Client: The target is a DUF6415 family natural product biosynthesis protein from Streptomyces sp. NBC_01511.

Target sequence: MRASASLMIGDDATSPTGAELDLLILQLRGHLNLLISELDDRDDPRARAGLGEARRRLSAGPSSLGPLRHAECLARSVQALCTHAERLAVTR

Starting nanobody, numbered sequentially: QVQLVESGGGLVQPGGRLRLSCAASGFTSRKIVLQWYRQSPGTERELVAAISTSGDWIDYGDSVKGRFTISRDNAKTTVYLEMNSLKPEDTATYYCSALTLSSTYWGRGTQVTVSS

A model of the two together, with the target as the first chain:
Amino acid sequence: MRASASLMIGDDATSPTGAELDLLILQLRGHLNLLISELDDRDDPRARAGLGEARRRLSAGPSSLGPLRHAECLARSVQALCTHAERLAVTR
Amino acid sequence: QVQLVESGGGLVQPGGRLRLSCAASGFTSRKIVLQWYRQSPGTERELVAAISTSGDWIDYGDSVKGRFTISRDNAKTTVYLEMNSLKPEDTATYYCSALTLSSTYWGRGTQVTVSS
């Protein structure tokens, strides 16, 4: 999950285009859906704001910002929710 | 242990219909996004459709939206891809994939050929 997000933001960011960008957007949307579902089950108050933002970004689609900006926004939500999921992964 | 087995591929004429199946087993994670990817020779893999464990979240690639439908059975062990209005550009190997929080799993693929 973090690898897909890293392609869009940070020092390792790239500028994918066309089919590459379309594929990345769909991967990020899938990852974001998994993270939302996991964190919803945890009912963690520290993740609440990030979950609200992530849901809005999944609902909005790319049309208002263009596909590149949409991918960047999805990637930021994936990274933020990954951080919450990793914090909560005190598991066996 | 983890197994993804695709079936239902074949040769079909333009405008035709086809149904792909993927039998998913051996997963320990309760939250899985099941996906269909496709790839033609010389191209990058393309995500076709995705469905959440519960079936309440579904996503499609733009090139197939309105023509393809992803679904899963009540036991959530099999995922389907109904393909309608098939075009020559839909010709590809179709792969079932499972996305978990930790890993991505791949099936062996099934060939779909759309040709006169």
């Amino acid at each position: 999950m973090r690898a897909s997000a890293s392609l869009m933001i940070g020092d390792d960011a790239t500028s994918p285009t066309g089919a590459e960008l379309d594929l990345l957007i769909l991967q990020l949307r899938g990852h974001l859906n998994l993270l939302i579902s996991e964190l919803d089950d945890r009912d963690d108050p520290r993740a609440r704001a990030g979950l609200g933002e992530a849901r809005r970004r999944l609902s909005a689609g790319p049309s208002s910002l263009g596909p590149l900006r949409h991918a960047e926004c999805l990637a930021r939500s994936v990274q933020a929710l990954c951080t919450h999921a990793e914090r909560l992964a005190v598991t066996r | 242990q983890v197994q993804l087995v695709e079936s239902g591929g074949g040769l079909v004429q333009p405008g035709g219909r086809l149904r792909l199946s993927c039998a998913a087993s051996g997963f320990t994670s309760r939250k899985i996004v099941l996906q269909w990817y496709r790839q033609s020779p010389g191209t990058e893999r393309e995500l076709v459709a995705a469905i959440s464990t519960s079936g309440d979240w579904i996503d499609y690639g733009d090139s197939v939206k309105g023509r393809f439908t992803i679904s899963r059975d009540n036991a959530k062990t099999t995922v389907y891809l109904e393909m309608n209005s098939l075009k020559p550009e839909d010709t590809a190997t179709y792969y079932c994939s499972a996305l978990t929080l930790s890993s991505t799993y791949w099936g062996r693929g099934t060939q779909v050929t759309v040709s006169s």

Consultant: Every structure and binding outcome discussed here comes from computation rather than experiment.

Client: If D59I and T100S were made, would you call the result a stronger or weaker binder?

Consultant: Much weaker, by prediction. The binder's Asp59, in CDR2, forms a salt bridge with target Arg29, while Thr100 in CDR3 only grazes target Met1 and Leu34. The variant has no reliable modelled pose. Isoleucine cannot pair with a positive charge, so I suspect the lost bridge, though the two edits are not separated.

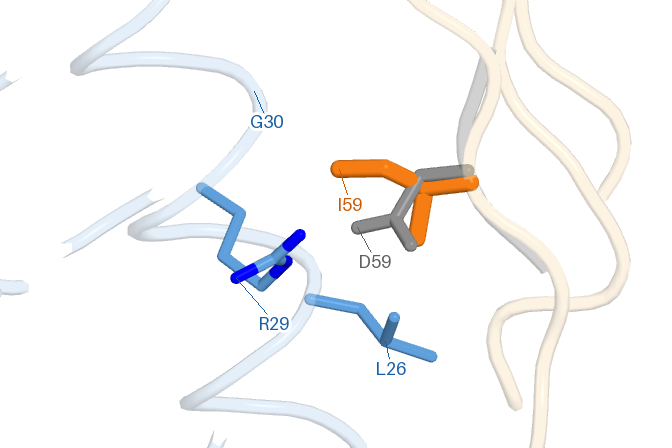
D59I overlaid on the earlier pose, with the old side chain gray, the new one orange, and target Leu26, Arg29 and Gly30 blue. Throughout, dashed lines are the polar contacts of just the one model drawn; the text goes by what most predictions agree on, which may be fewer bonds.

Client: I only have budget for variants that improve binding. Does I32M with S52T qualify?

Consultant: It doesn't; predicted binding goes down. Ile32 in CDR1 brushes target Leu34, and Ser52 in CDR2 brushes target Asn33. After the edits, the binder cannot be placed with confidence. Such light contacts do not explain the loss.

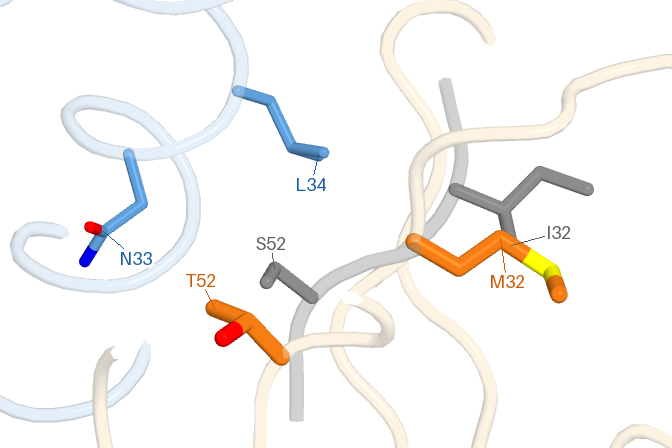
S52T and I32M beside target Asn33 and Leu34.

Client: Rate D59G with L101N as a modification to the binder.

Consultant: Very harmful, the predictions say, with no dependable pose. Glycine gives up the bridge to target Arg29. Leu101 in CDR3 lies against target Met1, Leu34, Leu35 and Glu38, a largely hydrophobic patch that probably suits polar asparagine poorly. Either edit could be responsible.

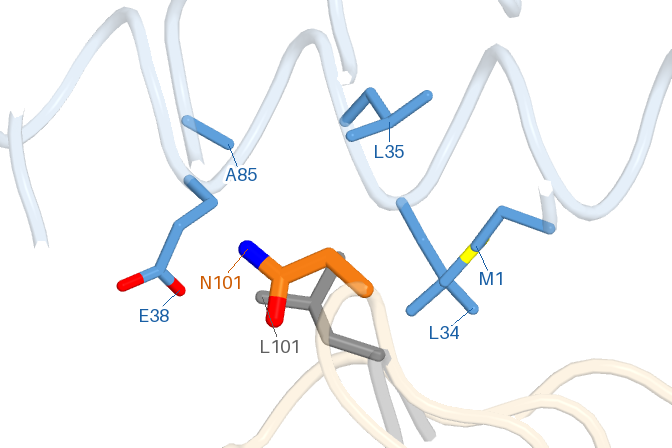
L101N among target Met1, Leu34, Leu35, Glu38 and Ala85.

Client: Comment on whether V33Y with D59Q favours or disfavours binding.

Consultant: It disfavours predicted binding, and the pose becomes uncertain. Val33 in CDR1 rests against target Leu34, where a rigid tyrosine ring may fit badly. Glutamine at binder position 59 can form hydrogen bonds, but has no negative charge to offer target Arg29.

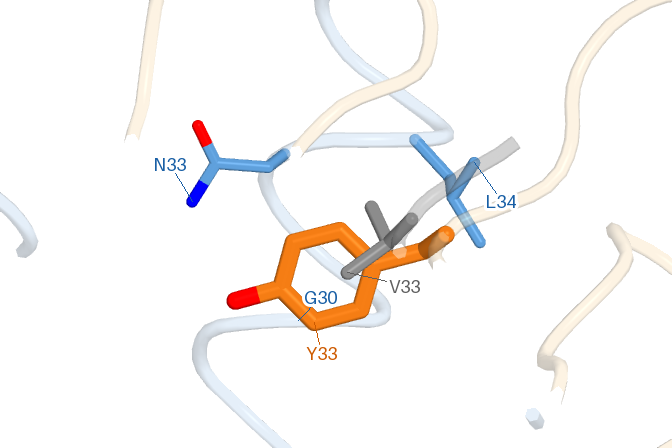
V33Y near target Gly30, Asn33 and Leu34.

Client: Would V33R with G55N likely compromise the binder's hold?

Consultant: Unlikely; the hold is predicted to tighten. The binder's Arg33 keeps valine's contact with target Leu34 and also reaches Gly30, where the absence of a side chain plausibly leaves room on the helix. Asn55 in CDR2 just brushes target Asn33, whereas glycine has no steady contact.

Elsewhere, binder Ser52 gains a hydrogen bond to target Asn33, and binder Asp59 settles against target Leu26. These gains seem to outweigh two costs: Lys31 in CDR1 loses its hydrogen bond to target Ser37, and framework Asp62 comes near the like-charged target Asp22. Neither edit can take sole credit, and both carry forward as the running best.

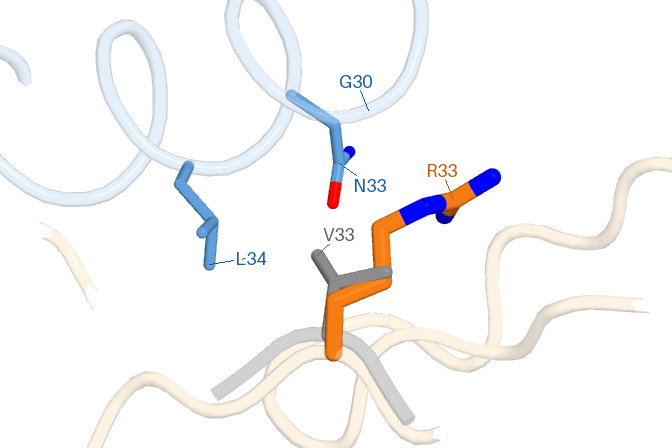
V33R with target Gly30, Asn33 and Leu34.

Client: With S52P and W57F added, would the binder be stronger or weaker?

Consultant: Far weaker in the predictions, with no trustworthy pose. Proline removes the hydroxyl that lets binder Ser52 bond to target Asn33, and it constrains the backbone. Trp57 in CDR2 covers target Arg29, Asn33 and Leu58, and phenylalanine offers a smaller ring. This pair alone cannot tell us which matters.

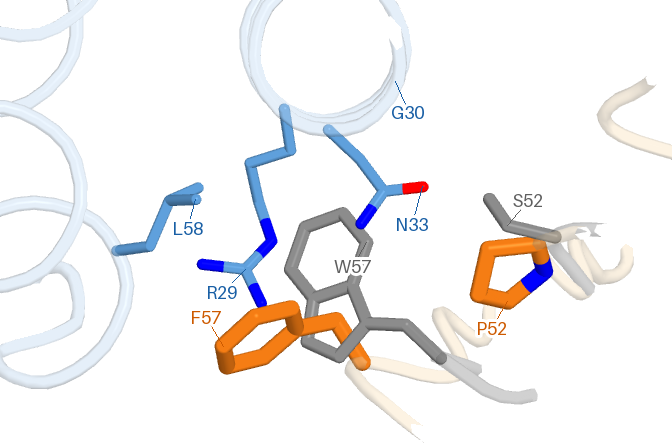
W57F and S52P overlaid on the earlier pose, with target Arg29, Gly30, Asn33 and Leu58.

Client: Does R30I with D59L earn a place in my budget?

Consultant: It doesn't; computed binding falls sharply, and no clear pose emerges. Arg30 in CDR1 has no steady target contact, whereas binder Asp59 touches target Leu26 and bridges to Arg29. Leucine could in principle keep the hydrophobic contact, but not the charge pairing, which is again the likelier problem.

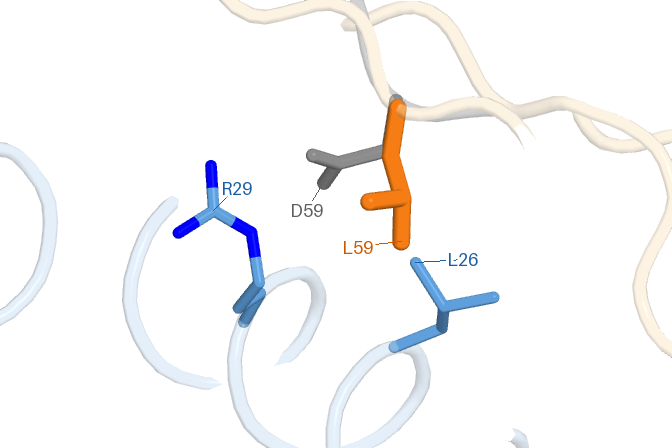
D59L overlaid on the earlier pose beside target Leu26 and Arg29.

Client: How would you rate T53L with S54D?

Consultant: Beneficial, most likely, going by the predictions. Both sit in CDR2. Position 53 makes no steady target contact as threonine or leucine, and position 54 hydrogen-bonds to target Ser37 as either serine or aspartate. A carboxylate may accept that bond more strongly, but the unchanged contacts do not settle the cause. Both edits join the running best.

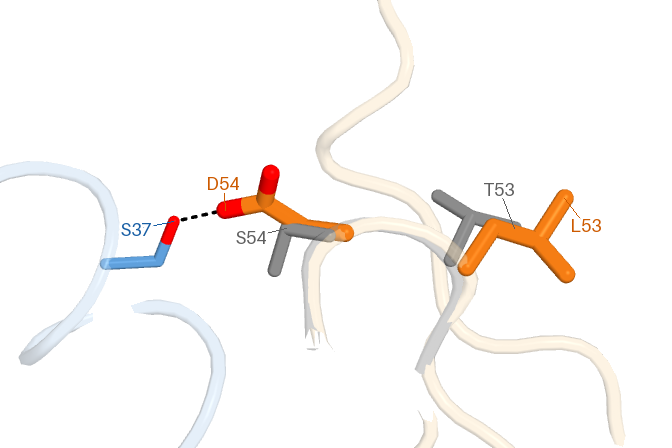
S54D and T53L with target Ser37.

Client: Does S52V with L101P favour or disfavour binding?

Consultant: It strongly disfavours modelled binding, leaving the pose unresolved. Valine cannot reproduce the side-chain hydrogen bond from binder Ser52 to target Asn33. Proline lacks the reach of binder Leu101 across target Met1, Leu34, Leu35 and Glu38, and may also distort CDR3.

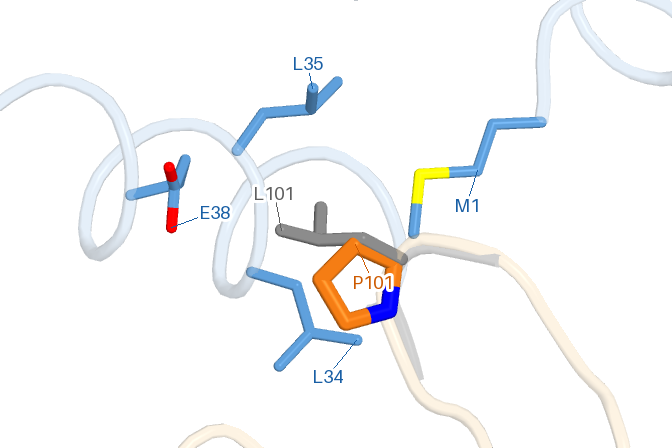
L101P overlaid on the earlier pose, with target Met1, Leu34, Leu35 and Glu38.

Client: Would K31R with R33K compromise the hold on the target?

Consultant: Yes, a severe loss is predicted. Binder Lys31 lies along target Ser37, Glu38 and Asp41, forming a salt bridge with the last, while binder Arg33 covers target Gly30 and Leu34. The swap preserves both positive charges yet yields no reliable pose. I infer that side-chain length and shape matter at one or both positions.

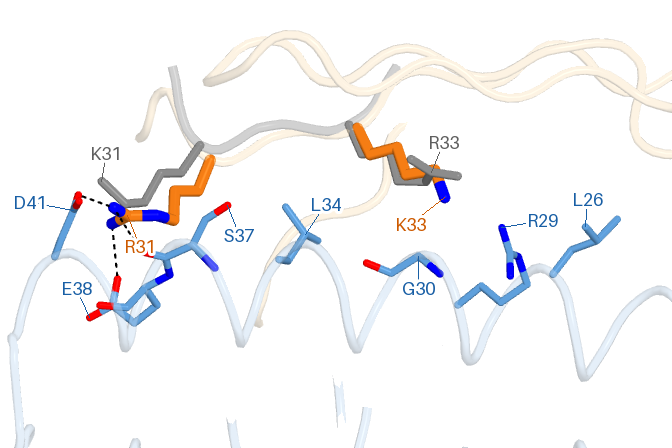
K31R and R33K with target residues including Gly30, Leu34, Ser37, Glu38 and Asp41.

Client: Would you call the binder stronger or weaker with K31Y and L101F?

Consultant: Much weaker, as computed, and it cannot be confidently placed. Tyrosine forfeits the binder's salt bridge to target Asp41. Phenylalanine keeps binder position 101 hydrophobic, but its flat ring may not fit where leucine meets target Leu34 and Leu35. Their shares of the loss are unknown.

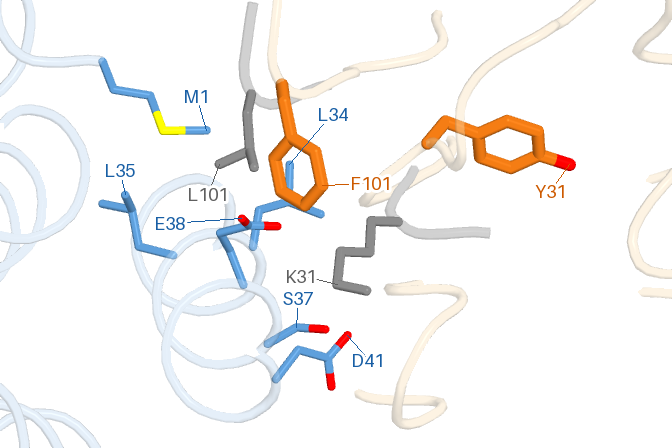
L101F and K31Y overlaid on the earlier pose, with target Met1, Leu34, Leu35, Ser37, Glu38 and Asp41.

Client: On the same budget rule, does W57F with T100Q qualify?

Consultant: It qualifies; predicted binding goes up. In the running best, binder Trp57 meets target Arg29 and Asn33. Phe57 instead meets target Asn33 and Leu58, a natural partner for a nonpolar ring. Binder position 100 stays peripheral, still grazing target Leu34 but no longer Met1, and binder Lys31 regains its hydrogen bond to target Ser37.

Both edits carry forward, and the credit cannot be divided. Since phenylalanine is accommodated here, proline looks the likelier culprit in the earlier pairing of S52P with W57F.

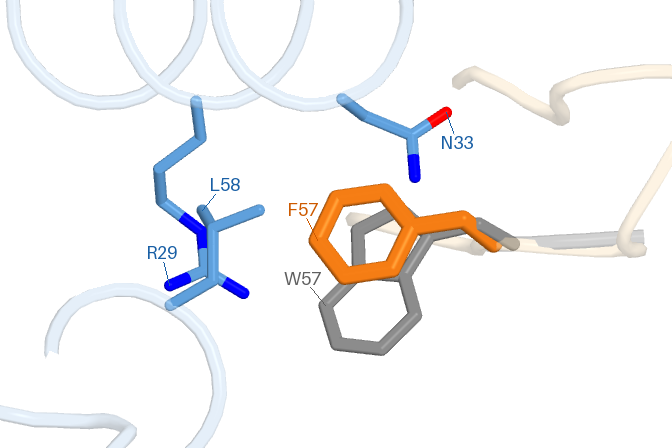
W57F beside target Arg29, Asn33 and Leu58.

Client: Rate K31H with R33G for its effect on binding.

Consultant: Very harmful, by prediction. Binder His31 only grazes target Asp41, without lysine's salt bridge or its hydrogen bond to Ser37. Binder Gly33 merely skims target Leu34 and Ser37, losing arginine's close fit against Gly30 and Leu34. The pose shifts, and binder Tyr37, Ser52 and Asp54 lose their hydrogen bonds to target Gln27, Asn33 and Ser37, respectively. That suggests CDR1 helps position the rest of the interface.

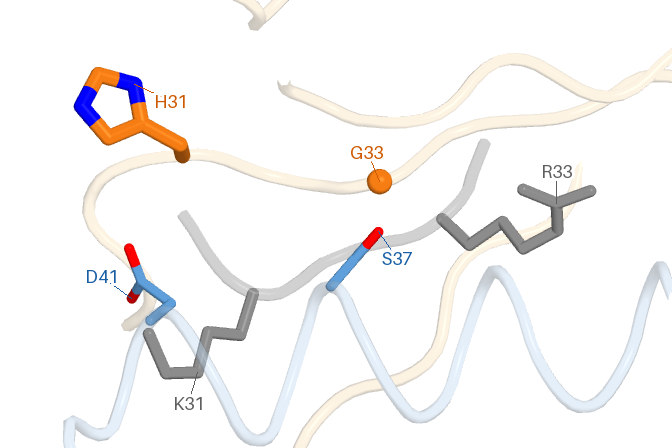
K31H and R33G, with the old binder overlaid on the new pose, near target Ser37 and Asp41.

Client: Comment on whether F57E with Q100M favours binding or disfavours it.

Consultant: It is expected to disfavour binding heavily. Binder Glu57 loses the ring's contact with target Leu58 and scarcely reaches Asn33, which also loses its hydrogen bond from binder Ser52. The new charge forms no bridge to nearby target Arg29. Binder Met100 only brushes target Met1 and Leu34, so the lost packing at 57 is the more plausible cause.

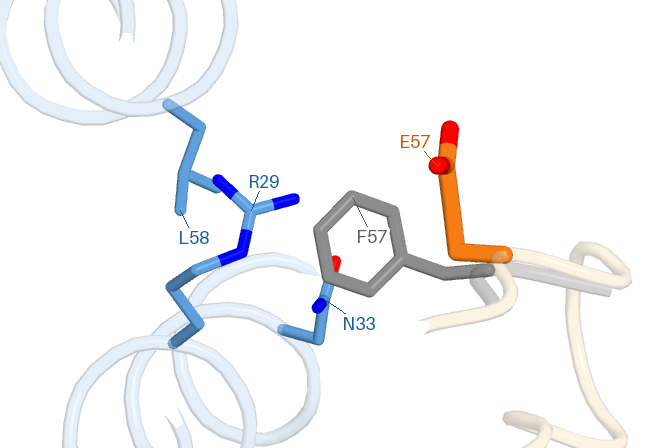
F57E with target Arg29, Asn33 and Leu58.

Client: Are F57Y and L99I likely to compromise the hold?

Consultant: Yes, the modelled hold weakens greatly. Binder Tyr57 lies against target Arg29 and Asn33 and adds hydrogen bonds to Arg29 and the backbone of Leu58, though it no longer packs against that leucine. In CDR3, Leu99 contacts target His31 and Leu34, while isoleucine, which branches nearer the backbone, keeps only Leu34. The new hydrogen bonds apparently fail to repay the lost packing.

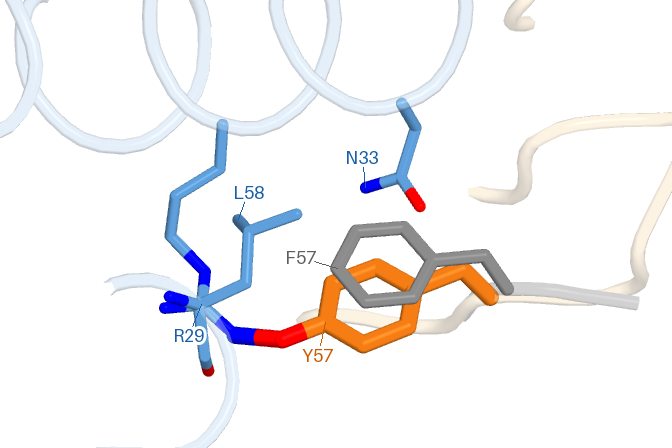
F57Y near target Arg29, Asn33 and Leu58.

Client: If F57M and L99E were made, would the result be stronger or weaker?

Consultant: Weaker, the predictions say. Binder Met57 keeps the contacts with target Asn33 and Leu58 and adds Arg29. Binder Glu99 still meets target Leu34, but trades packing against His31 for a hydrogen bond. Binder Lys31 gains a salt bridge to target Glu38 and loses its bond to Ser37. These contacts do not clearly explain the drop; stripping water from a carboxylate beside a leucine may be costly.

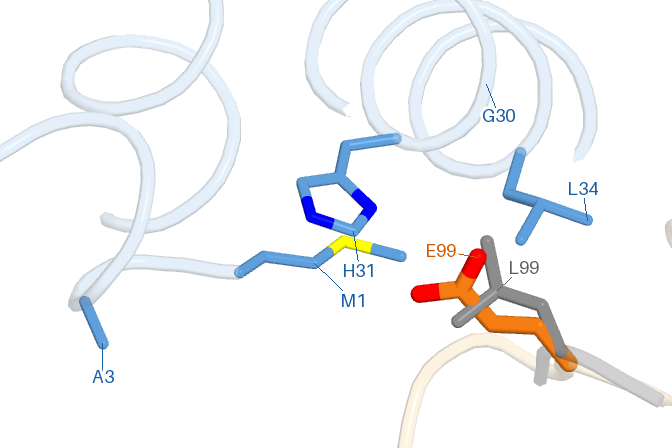
L99E among target Met1, Ala3, Gly30, His31 and Leu34.

Client: Does D59W with S102V qualify for my budget?

Consultant: It doesn't; predicted binding drops steeply, with no credible pose. Ser102 in CDR3 has no steady target contact. Binder Asp59 fits against target Leu26 and Arg29 and pairs with the arginine's charge, so a bulky, neutral tryptophan there is the main suspect.

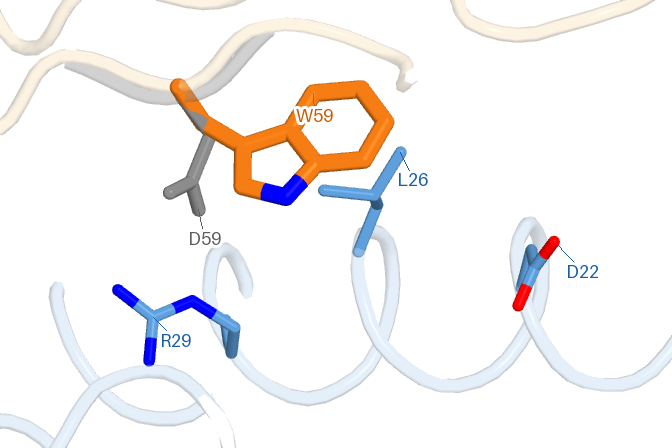
D59W overlaid on the earlier pose, with target Asp22, Leu26 and Arg29.

Client: Which design comes out best overall?

Consultant: The one carrying V33R, T53L, S54D, G55N, W57F and T100Q. It is predicted to bind far better than the start, with a confidently modelled interface.

Final sequence: QVQLVESGGGLVQPGGRLRLSCAASGFTSRKIRLQWYRQSPGTERELVAAISLDNDFIDYGDSVKGRFTISRDNAKTTVYLEMNSLKPEDTATYYCSALQLSSTYWGRGTQVTVSS

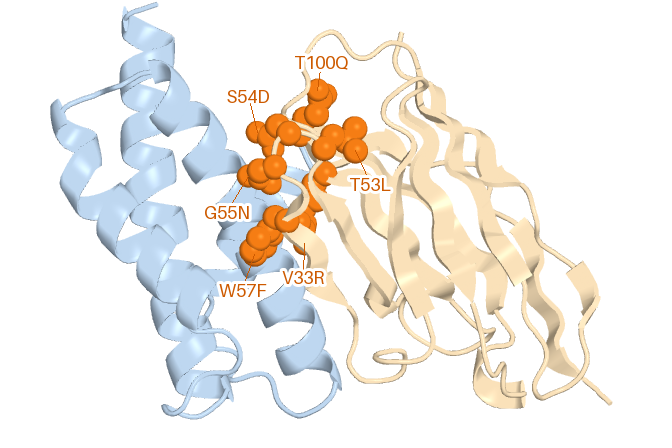
The whole final complex, with the target pale blue, the binder pale orange, and side chains that differ from the start as orange spheres.

Client: What does this target want from a binder?

Consultant: The predictions favour close packing along a helical surface, flanked by two salt bridges: binder Lys31 to target Asp41, and binder Asp59 to target Arg29. Every variant replacing either binder residue fares worse, though always alongside another edit.

For packing, they favour binder leucines at 99 and 101 against target His31, Leu34 and Leu35, binder Arg33 across target Gly30 and Leu34, and a compact nonpolar ring at binder 57 against target Asn33 and Leu58. Small polar side chains, binder Ser52 and Asp54, supply hydrogen bonds to target Asn33 and Ser37. Framework Tyr37 and Leu47 meet target Gln27 and Leu26, but no variant tests them.

The predictions argue against removing either bridging charge, putting proline at binder 52 or 101, or placing glutamate at binder 57 or 99. Treat conservative edits cautiously too, since this surface appears to need the right shape as well as the right charge.